The target is the CRISPR type III-B/RAMP module-associated protein Cmr5 from Thermogemmatispora.

Target sequence: MIEEKQPARRLLEQERGKFAWNCIQEIKKLPSAELQAEYRTRALTFNQMVQINGLGATLGFLKAKATKEQKGGQEQQVLSAYGYLLQHLTNWMHQRGFVANEDQKFDALLSWVLEEADREEYRRATTECLAFGDWLRRFAEAELSKEDSQQATGPGQQGGRE

Starting minibinder sequence: MKKKKEREKIFKKFVKIFKKVYKLFENGKLSYPEFRKILKEAIKIMTEAAKEFDDDDDDFFEFFFFTLKYLFRLLRKFRQ

Backbone model:
């Protein structure tokens, strides 16, 4: 009997899946069904965006839409679904050792891509984000509800004229 | 319309970024620290745009996404 040691790849896949599962369960606990449905959409499309646009541009896009103004007076950082996804990617990549995140910033993965990653690190980070994104996609599809039959064809046209 | 005026302001900011990168690159003066600052500025402008435009303005956001994609490809050329 030789199977006392699991292959490192199988253990990594188990950790990747467990981490993604916990991310999805966190989203399910949020009170906003709209936010949950939007996160589902972002998780379902993340890998395609990375394949088409690259990791860096995809993270930049998530960052650009990552926060919403929700509370008056104080500048409260309320994360959108885009922000939660960026946070989850950052936290996983921190656990994987790609990103130092001593300040626990939700966007440290983007900062790392901009300031630290060399070409090989960027390639490995892209592969890892896609592998993690696969688990996020599966669990988001299984666990998060579509609200009001979310549009299958993009966001639709804004009705305003200019 | 207020939207059209704000869109033009944001578009002009992106045009300035492209001109700056092109001029520095053409003159051989584009350094990695300078390019990194420009890329951070582009992301800030995109954050500003996200506050003014809905997700369903596909042509406008496709231009911004194309901009980020182009800049990140240049960033990779500066790394070892």
């Amino acid at each position: 009997m030789i199977e006392e040691k699991q292959p490192a790849r199988r253990l990594l896949e188990q950790e990747r899946g467990k981490f993604a599962w916990n991310c999805i369960q966190e989203i399910k606990k949020l009170p906003s069904a709209e936010l949950q449905a939007e996160y589902r959409t972002r998780a379902l499309t993340f890998n395609q965006m990375v394949q088409i646009n690259g990791l860096g541009a995809t993270l930049g896009f998530l960052k650009a839409k990552a926060t919403k103004e929700q509370k008056g007076g104080q500048e409260q950082q309320v994360l959108s679904a885009y922000g939660y996804l960026l946070q989850h990617l950052t936290n996983w990549m921190h656990q994987r050792g790609f990103v130092a995140n001593e300040d626990q910033k939700f966007d440290a993965l983007l900062s790392w891509v901009l300031e630290e990653a060399d070409r090989e690190e960027y390639r490995r980070a892209t592969t890892e984000c896609l592998a993690f994104g696969d688990w996020l996609r599966r669990f988001a599809e299984a666990e998060l509800s579509k609200e009001d039959s979310q549009q299958a064809t993009g966001p639709g046209q804004q009705g305003g004229r200019e | 319309m207020k939207k059209k005026k704000e869109r033009e302001k944001i578009f002009k900011k992106f045009v300035k970024i492209f001109k700056k990168v092109y001029k520095l690159f053409e003159n051989g003066k584009l350094s990695y620290p300078e390019f990194r600052k420009i890329l951070k500025e582009a992301i800030k402008i995109m954050t500003e745009a996200a506050k003014e435009f809905d997700d369903d303005d596909d042509d406008f956001f496709e231009f911004f996404f194309f901009t980020l994609k182009y800049l990140f490809r240049l960033l990779r050329k500066f790394r070892q």

All structures and binding effects described here are inferred by computation, not observed in experiments.

What happens when the binder's loop residue Asp55 becomes serine? Asp55→Ser is predicted to be deleterious. The aspartate forms a salt bridge with target Lys65 and a hydrogen bond with Tyr82, although it also lies near the like-charged Glu38. The variant has no reliable bound structure, but short, uncharged serine cannot make the salt bridge, which may explain the loss. The starting design remains the incumbent, the best design so far.

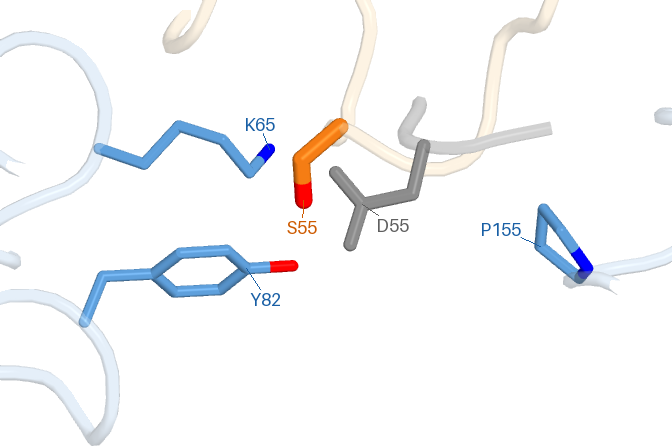
Asp55→Ser laid onto the earlier pose near target Lys65, Tyr82 and Pro155, with the old side chain gray, the new one orange and target residues blue. Dashes in these pictures mark polar contacts in a single prediction; the text counts only contacts that most of the models share.

How does the binder fare with Asp55→Glu/Leu75→Tyr? The modelled interaction gets weaker, and the incumbent stays. Glutamate keeps the charge but extends it by one carbon, while tyrosine puts a larger, more polar group where Leu75, on the binder's third helix, packs against target Leu114. Either could spoil the fit, and the pose is too uncertain to say which.

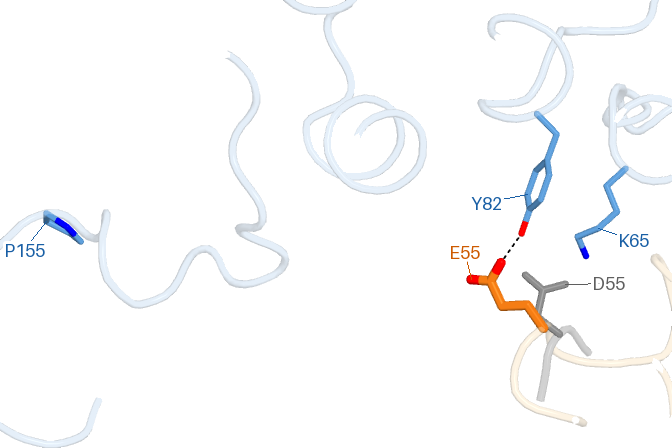
Asp55→Glu with target Lys65, Tyr82 and Pro155.

What does Phe61→Ile do on the third helix? It is predicted to be beneficial, and the variant becomes the incumbent. The binder's phenylalanine has no consistent contact with the target, whereas isoleucine packs against the target's own Phe61. A compact, branched side chain may sit more easily against that ring. The gain comes even though binder Ile43 loses its packing on target Leu114.

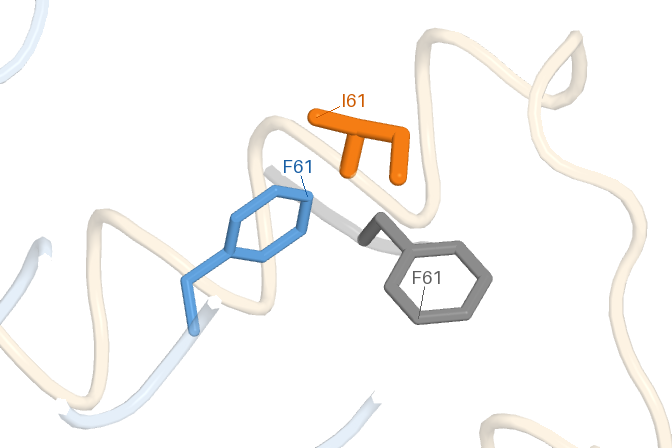
Binder Phe61→Ile beside the target's Phe61.

And Lys40→Arg/Asp56→Pro? This variant scores far below the incumbent and cannot be placed on the target with confidence. Lys40, on the binder's second helix, forms a salt bridge with target Glu115, and arginine offers the same charge in a different shape. Binder Asp56 has no regular target contact, but a proline there could constrain the loop that carries Asp55. The two effects cannot be separated, and neither substitution is kept.

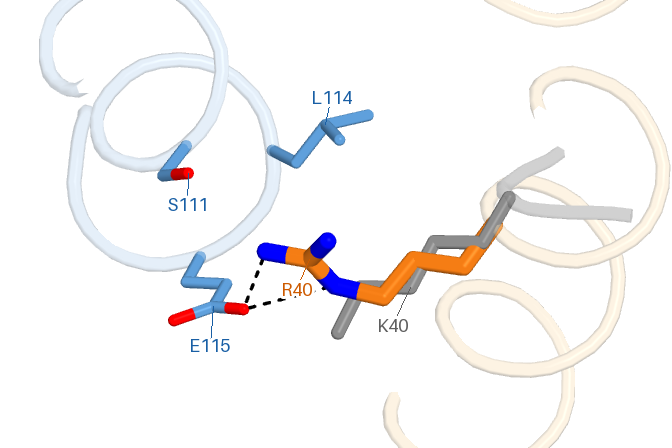
Lys40→Arg with target Ser111, Leu114 and Glu115.

What about Lys40→Arg/Leu75→Ala? It is expected to be a much weaker binder, again without a dependable pose, and is dropped. Alanine removes most of the side chain that the incumbent can offer to target Leu114 from position 75. Arg40 appears in both of these large losses, which casts suspicion on it, but each time its partner could be responsible.

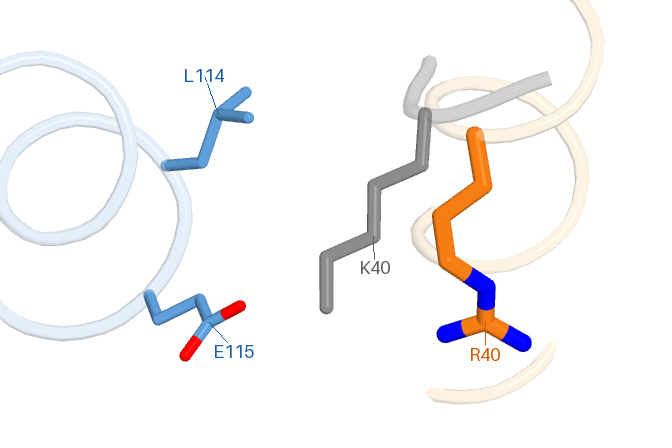
Lys40→Arg with target Leu114 and Glu115.

Does Arg79→Lys, in the binder's C-terminal tail, make a difference? It is predicted to be neutral. Arginine hydrogen-bonds to the backbone of target Glu115 and Ala117 and packs along Glu115, Glu116 and Ala117. Lysine keeps the Ala117 bond, packs on Ala117 and Asp118, and makes a backbone-to-backbone hydrogen bond with Arg119. One set of contacts seems to replace the other about evenly, and the incumbent keeps its arginine.

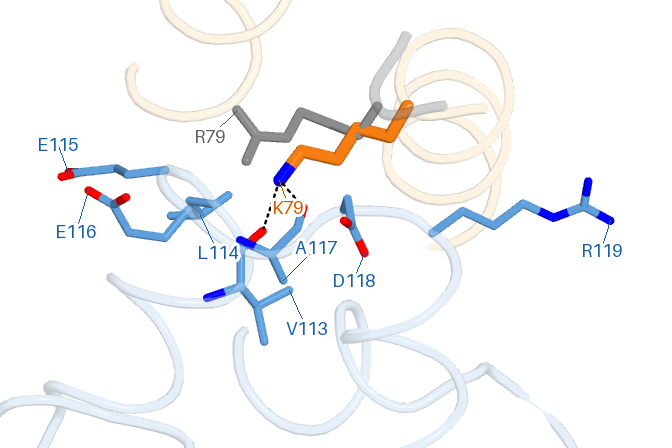
Arg79→Lys beside the target stretch from Val113 to Arg119.

How does the third helix respond to Ile61→Ser/Arg76→Glu? The variant scores about level with the incumbent, which stays. Ser61 only grazes target Phe61 and Lys65, while Glu76 packs on target Tyr122 just as arginine does, suggesting that this contact needs no positive charge.

Elsewhere, binder Arg36 takes over from Tyr32 in bonding to the backbone of target Leu114. Binder Leu68 gains target Phe61 and Arg79 gains Asp118, while binder Phe72 loses target Val113 and Leu75 loses Leu114. These shifts may roughly cancel.

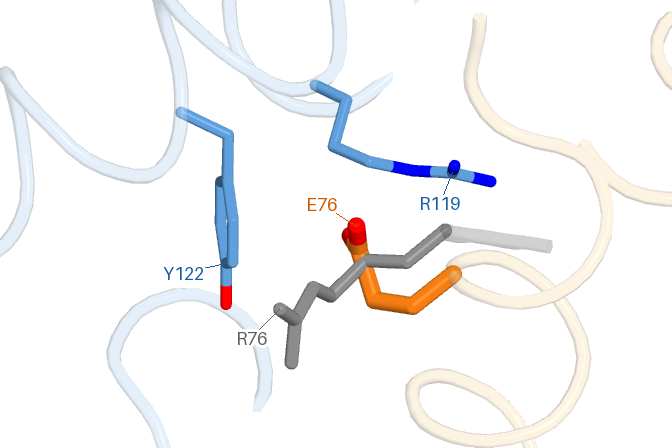
Arg76→Glu with target Arg119 and Tyr122.

What is the effect of Leu68→Ala? It is predicted to be strongly deleterious and is not adopted. From the third helix, Leu68 packs against target Ala57 and Gly60. Residues this small leave a helix surface open for a partner's side chain to cover, and alanine is probably too short to do so. No convincing complex emerges to confirm that reading.

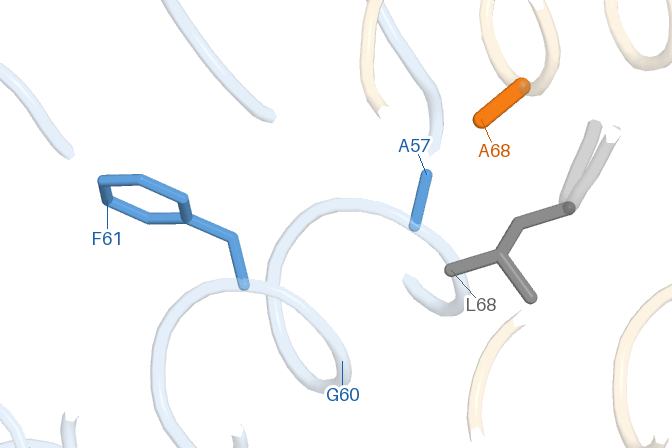
Leu68→Ala with target Ala57, Gly60 and Phe61.

Where does Met46→Glu, on the second helix, leave the binder? It scores below the incumbent, with an uncertain pose, so methionine stays. Met46 only brushes target Ala64 in the incumbent, so lost contact explains little. A charge may be unwelcome beside this nonpolar surface, or the methionine may support the binder's own fold.

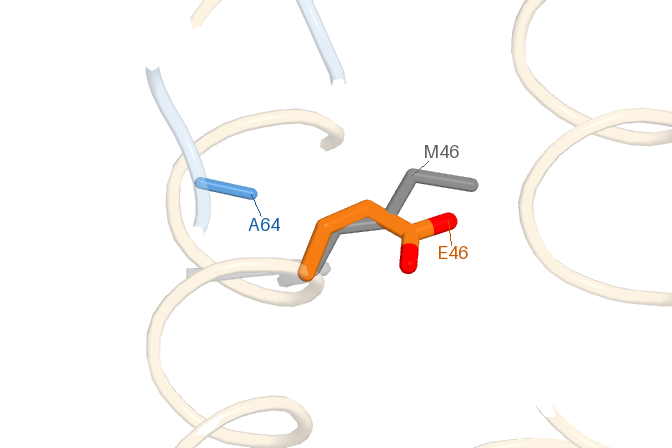
Met46→Glu beside target Ala64.

What comes of Ile43→Thr/Arg76→Met? The pair is expected to hurt and is set aside. Ile43, on the second helix, lightly touches target Gly60, Lys63, Leu110 and Leu114, and threonine brings a hydroxyl into that largely nonpolar neighborhood. Methionine removes the charge from the residue lying on target Tyr122. With no trustworthy pose, this round cannot assign the loss to either.

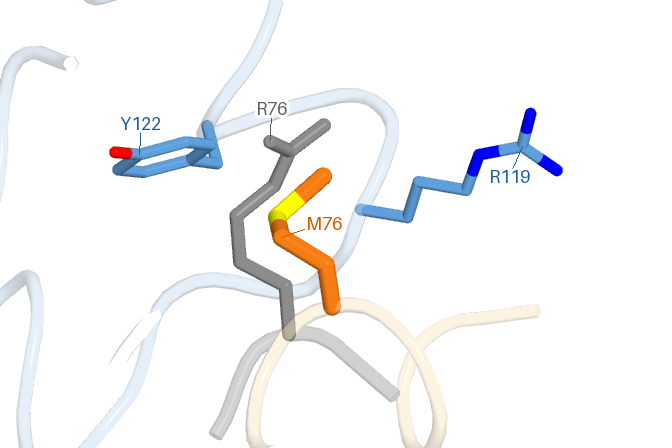
Arg76→Met with target Arg119 and Tyr122.

How does Lys40→Ile compare? The modelled interaction gets weaker, and lysine is retained. The variant's placement is uncertain, but isoleucine cannot form the salt bridge with target Glu115. Taken with the two arginine variants, this hints that lysine's flexible shape may matter along with its charge.

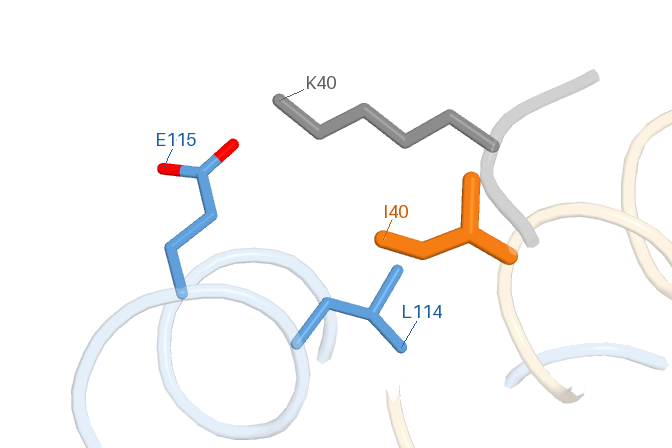
Lys40→Ile with target Leu114 and Glu115.

What does the binder's Phe65→Asn bring? It is expected to give a weaker binder, so the incumbent holds. The phenylalanine reaches from the third helix to target Met49, Asn53, Ala57 and Phe61. Small, polar asparagine is unlikely to cover that broad, mostly hydrophobic patch, though its contacts cannot be modelled reliably.

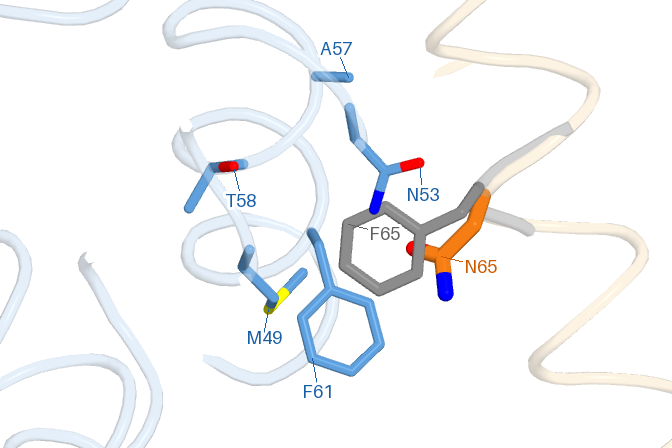
Phe65→Asn with target Met49, Asn53, Ala57, Thr58 and Phe61.

What happens with Arg76→Met/Arg79→Lys? The combination is predicted to be beneficial and becomes the incumbent. Met76 keeps the packing on target Tyr122 and adds a backbone hydrogen bond to Arg119. Lys79 bonds to the backbone of target Val113 and Ala117, where arginine uses Glu115 and Ala117, and packs on Ala117 and Asp118.

Since Lys79 alone is neutral, methionine appears to make the difference, at least in its company. Its flexible, nonpolar chain should suit the tyrosine ring and avoids a like charge near target Arg119. This also points to Thr43 as the likelier problem in the earlier Met76 pair.

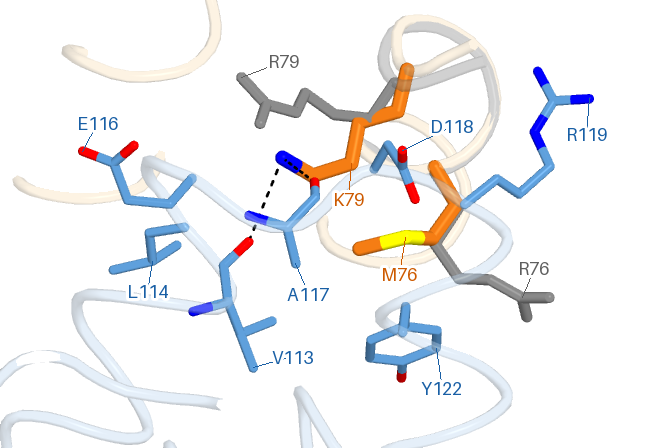
Arg76→Met/Arg79→Lys with target Val113, Leu114, Glu116, Ala117, Asp118, Arg119 and Tyr122.

How does Thr47→Trp/Met76→Ala turn out? The modelled interaction gets much weaker, and both substitutions are discarded. On the second helix, Thr47 packs against target Ala64, whereas tryptophan lies against Gly60, Leu110 and Leu114. Ala76 loses the Tyr122 packing and the hydrogen bond, keeping only a faint contact with target Arg119. The bulky ring may disturb the fit, the alanine may leave a gap, or both.

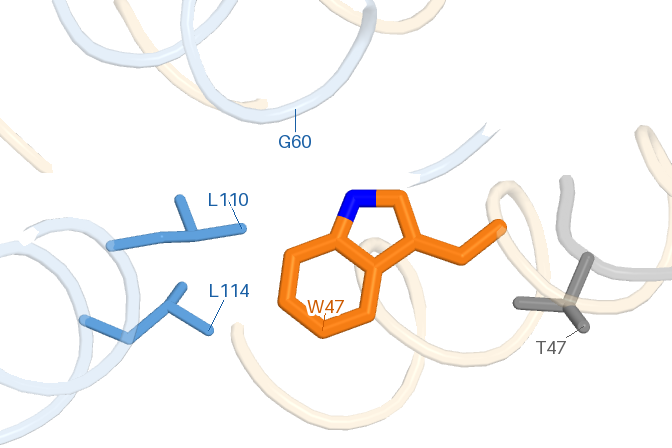
Thr47→Trp with target Gly60, Leu110 and Leu114, the old binder laid onto the new pose.

What does Thr47→Ile do? It scores far above the incumbent and takes its place. Isoleucine retains threonine's branched shape but swaps the hydroxyl for a larger nonpolar group, extending the packing from target Ala64 to Gly60 and Lys63. That plausibly gives a snugger fit along the target helix.

Nearby, binder Lys44 gains a salt bridge with target Glu115, Ala50 a backbone hydrogen bond to Lys65, and Lys51 packing on Ala64. Binder Tyr32 and Leu39 lose their contacts with target Leu114, and Ile61 loses target Phe61, so the benefit may reflect a resettling of the wider interface.

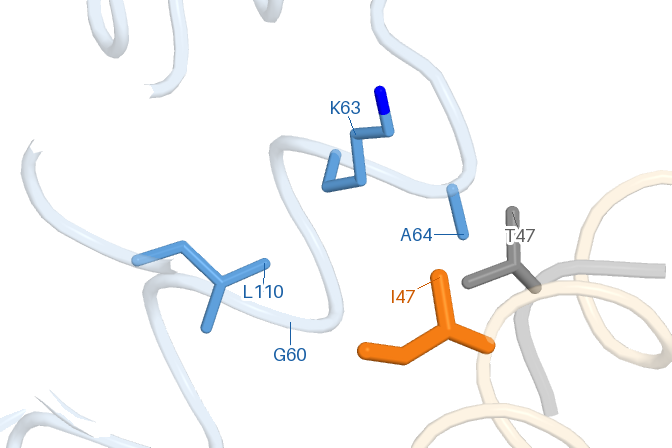
Thr47→Ile with target Gly60, Lys63, Ala64 and Leu110, the old binder laid onto the new pose.

The best design overall carries Thr47→Ile/Phe61→Ile/Arg76→Met/Arg79→Lys. It is expected to be a much stronger binder than the starting design, and its interface is modelled with confidence.

Final sequence: MKKKKEREKIFKKFVKIFKKVYKLFENGKLSYPEFRKILKEAIKIMIEAAKEFDDDDDDFIEFFFFTLKYLFRLLMKFKQ

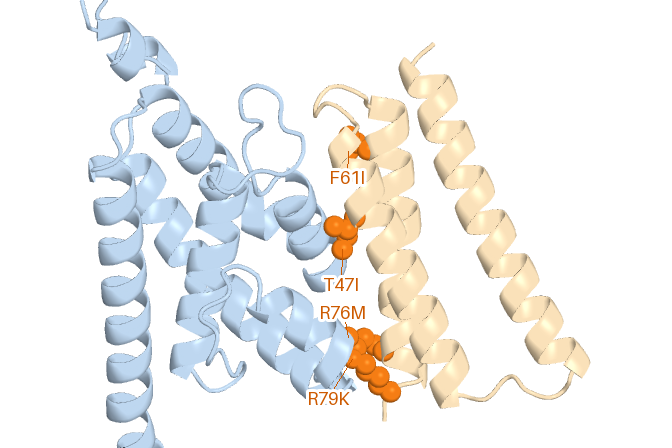
The final complex, with the target pale blue, the binder pale orange and side chains that differ from the start as orange spheres.

The predictions favor a hydrophobic center of well-sized side chains. Binder Phe65 covers target Met49, Asn53, Ala57 and Phe61, Leu68 meets Ala57, and Ile47 lies over Gly60, Lys63 and Ala64. The untested binder residues Phe64 and Phe72 extend this surface, the latter joining Ile43 and Leu75 around target Leu114. At binder position 76, methionine is favored against target Val113 and Tyr122, alongside Lys79 bonding to the target backbone. Binder position 61 prefers isoleucine to phenylalanine but seems less central, as its contact does not persist.

Around that center, the models favor complementary charges: lysines at binder positions 40 and 44 for target Glu115, and aspartate at 55 for target Lys65 and Tyr82. They argue against shrinking Leu68, making Phe65 polar, putting a negative charge at 46, or removing the charge at 40 or 55. Glu55, Pro56, Arg40, Thr43, Trp47, Ala76 and replacements of Leu75 also call for caution in the binder, although each is tested only as part of a pair.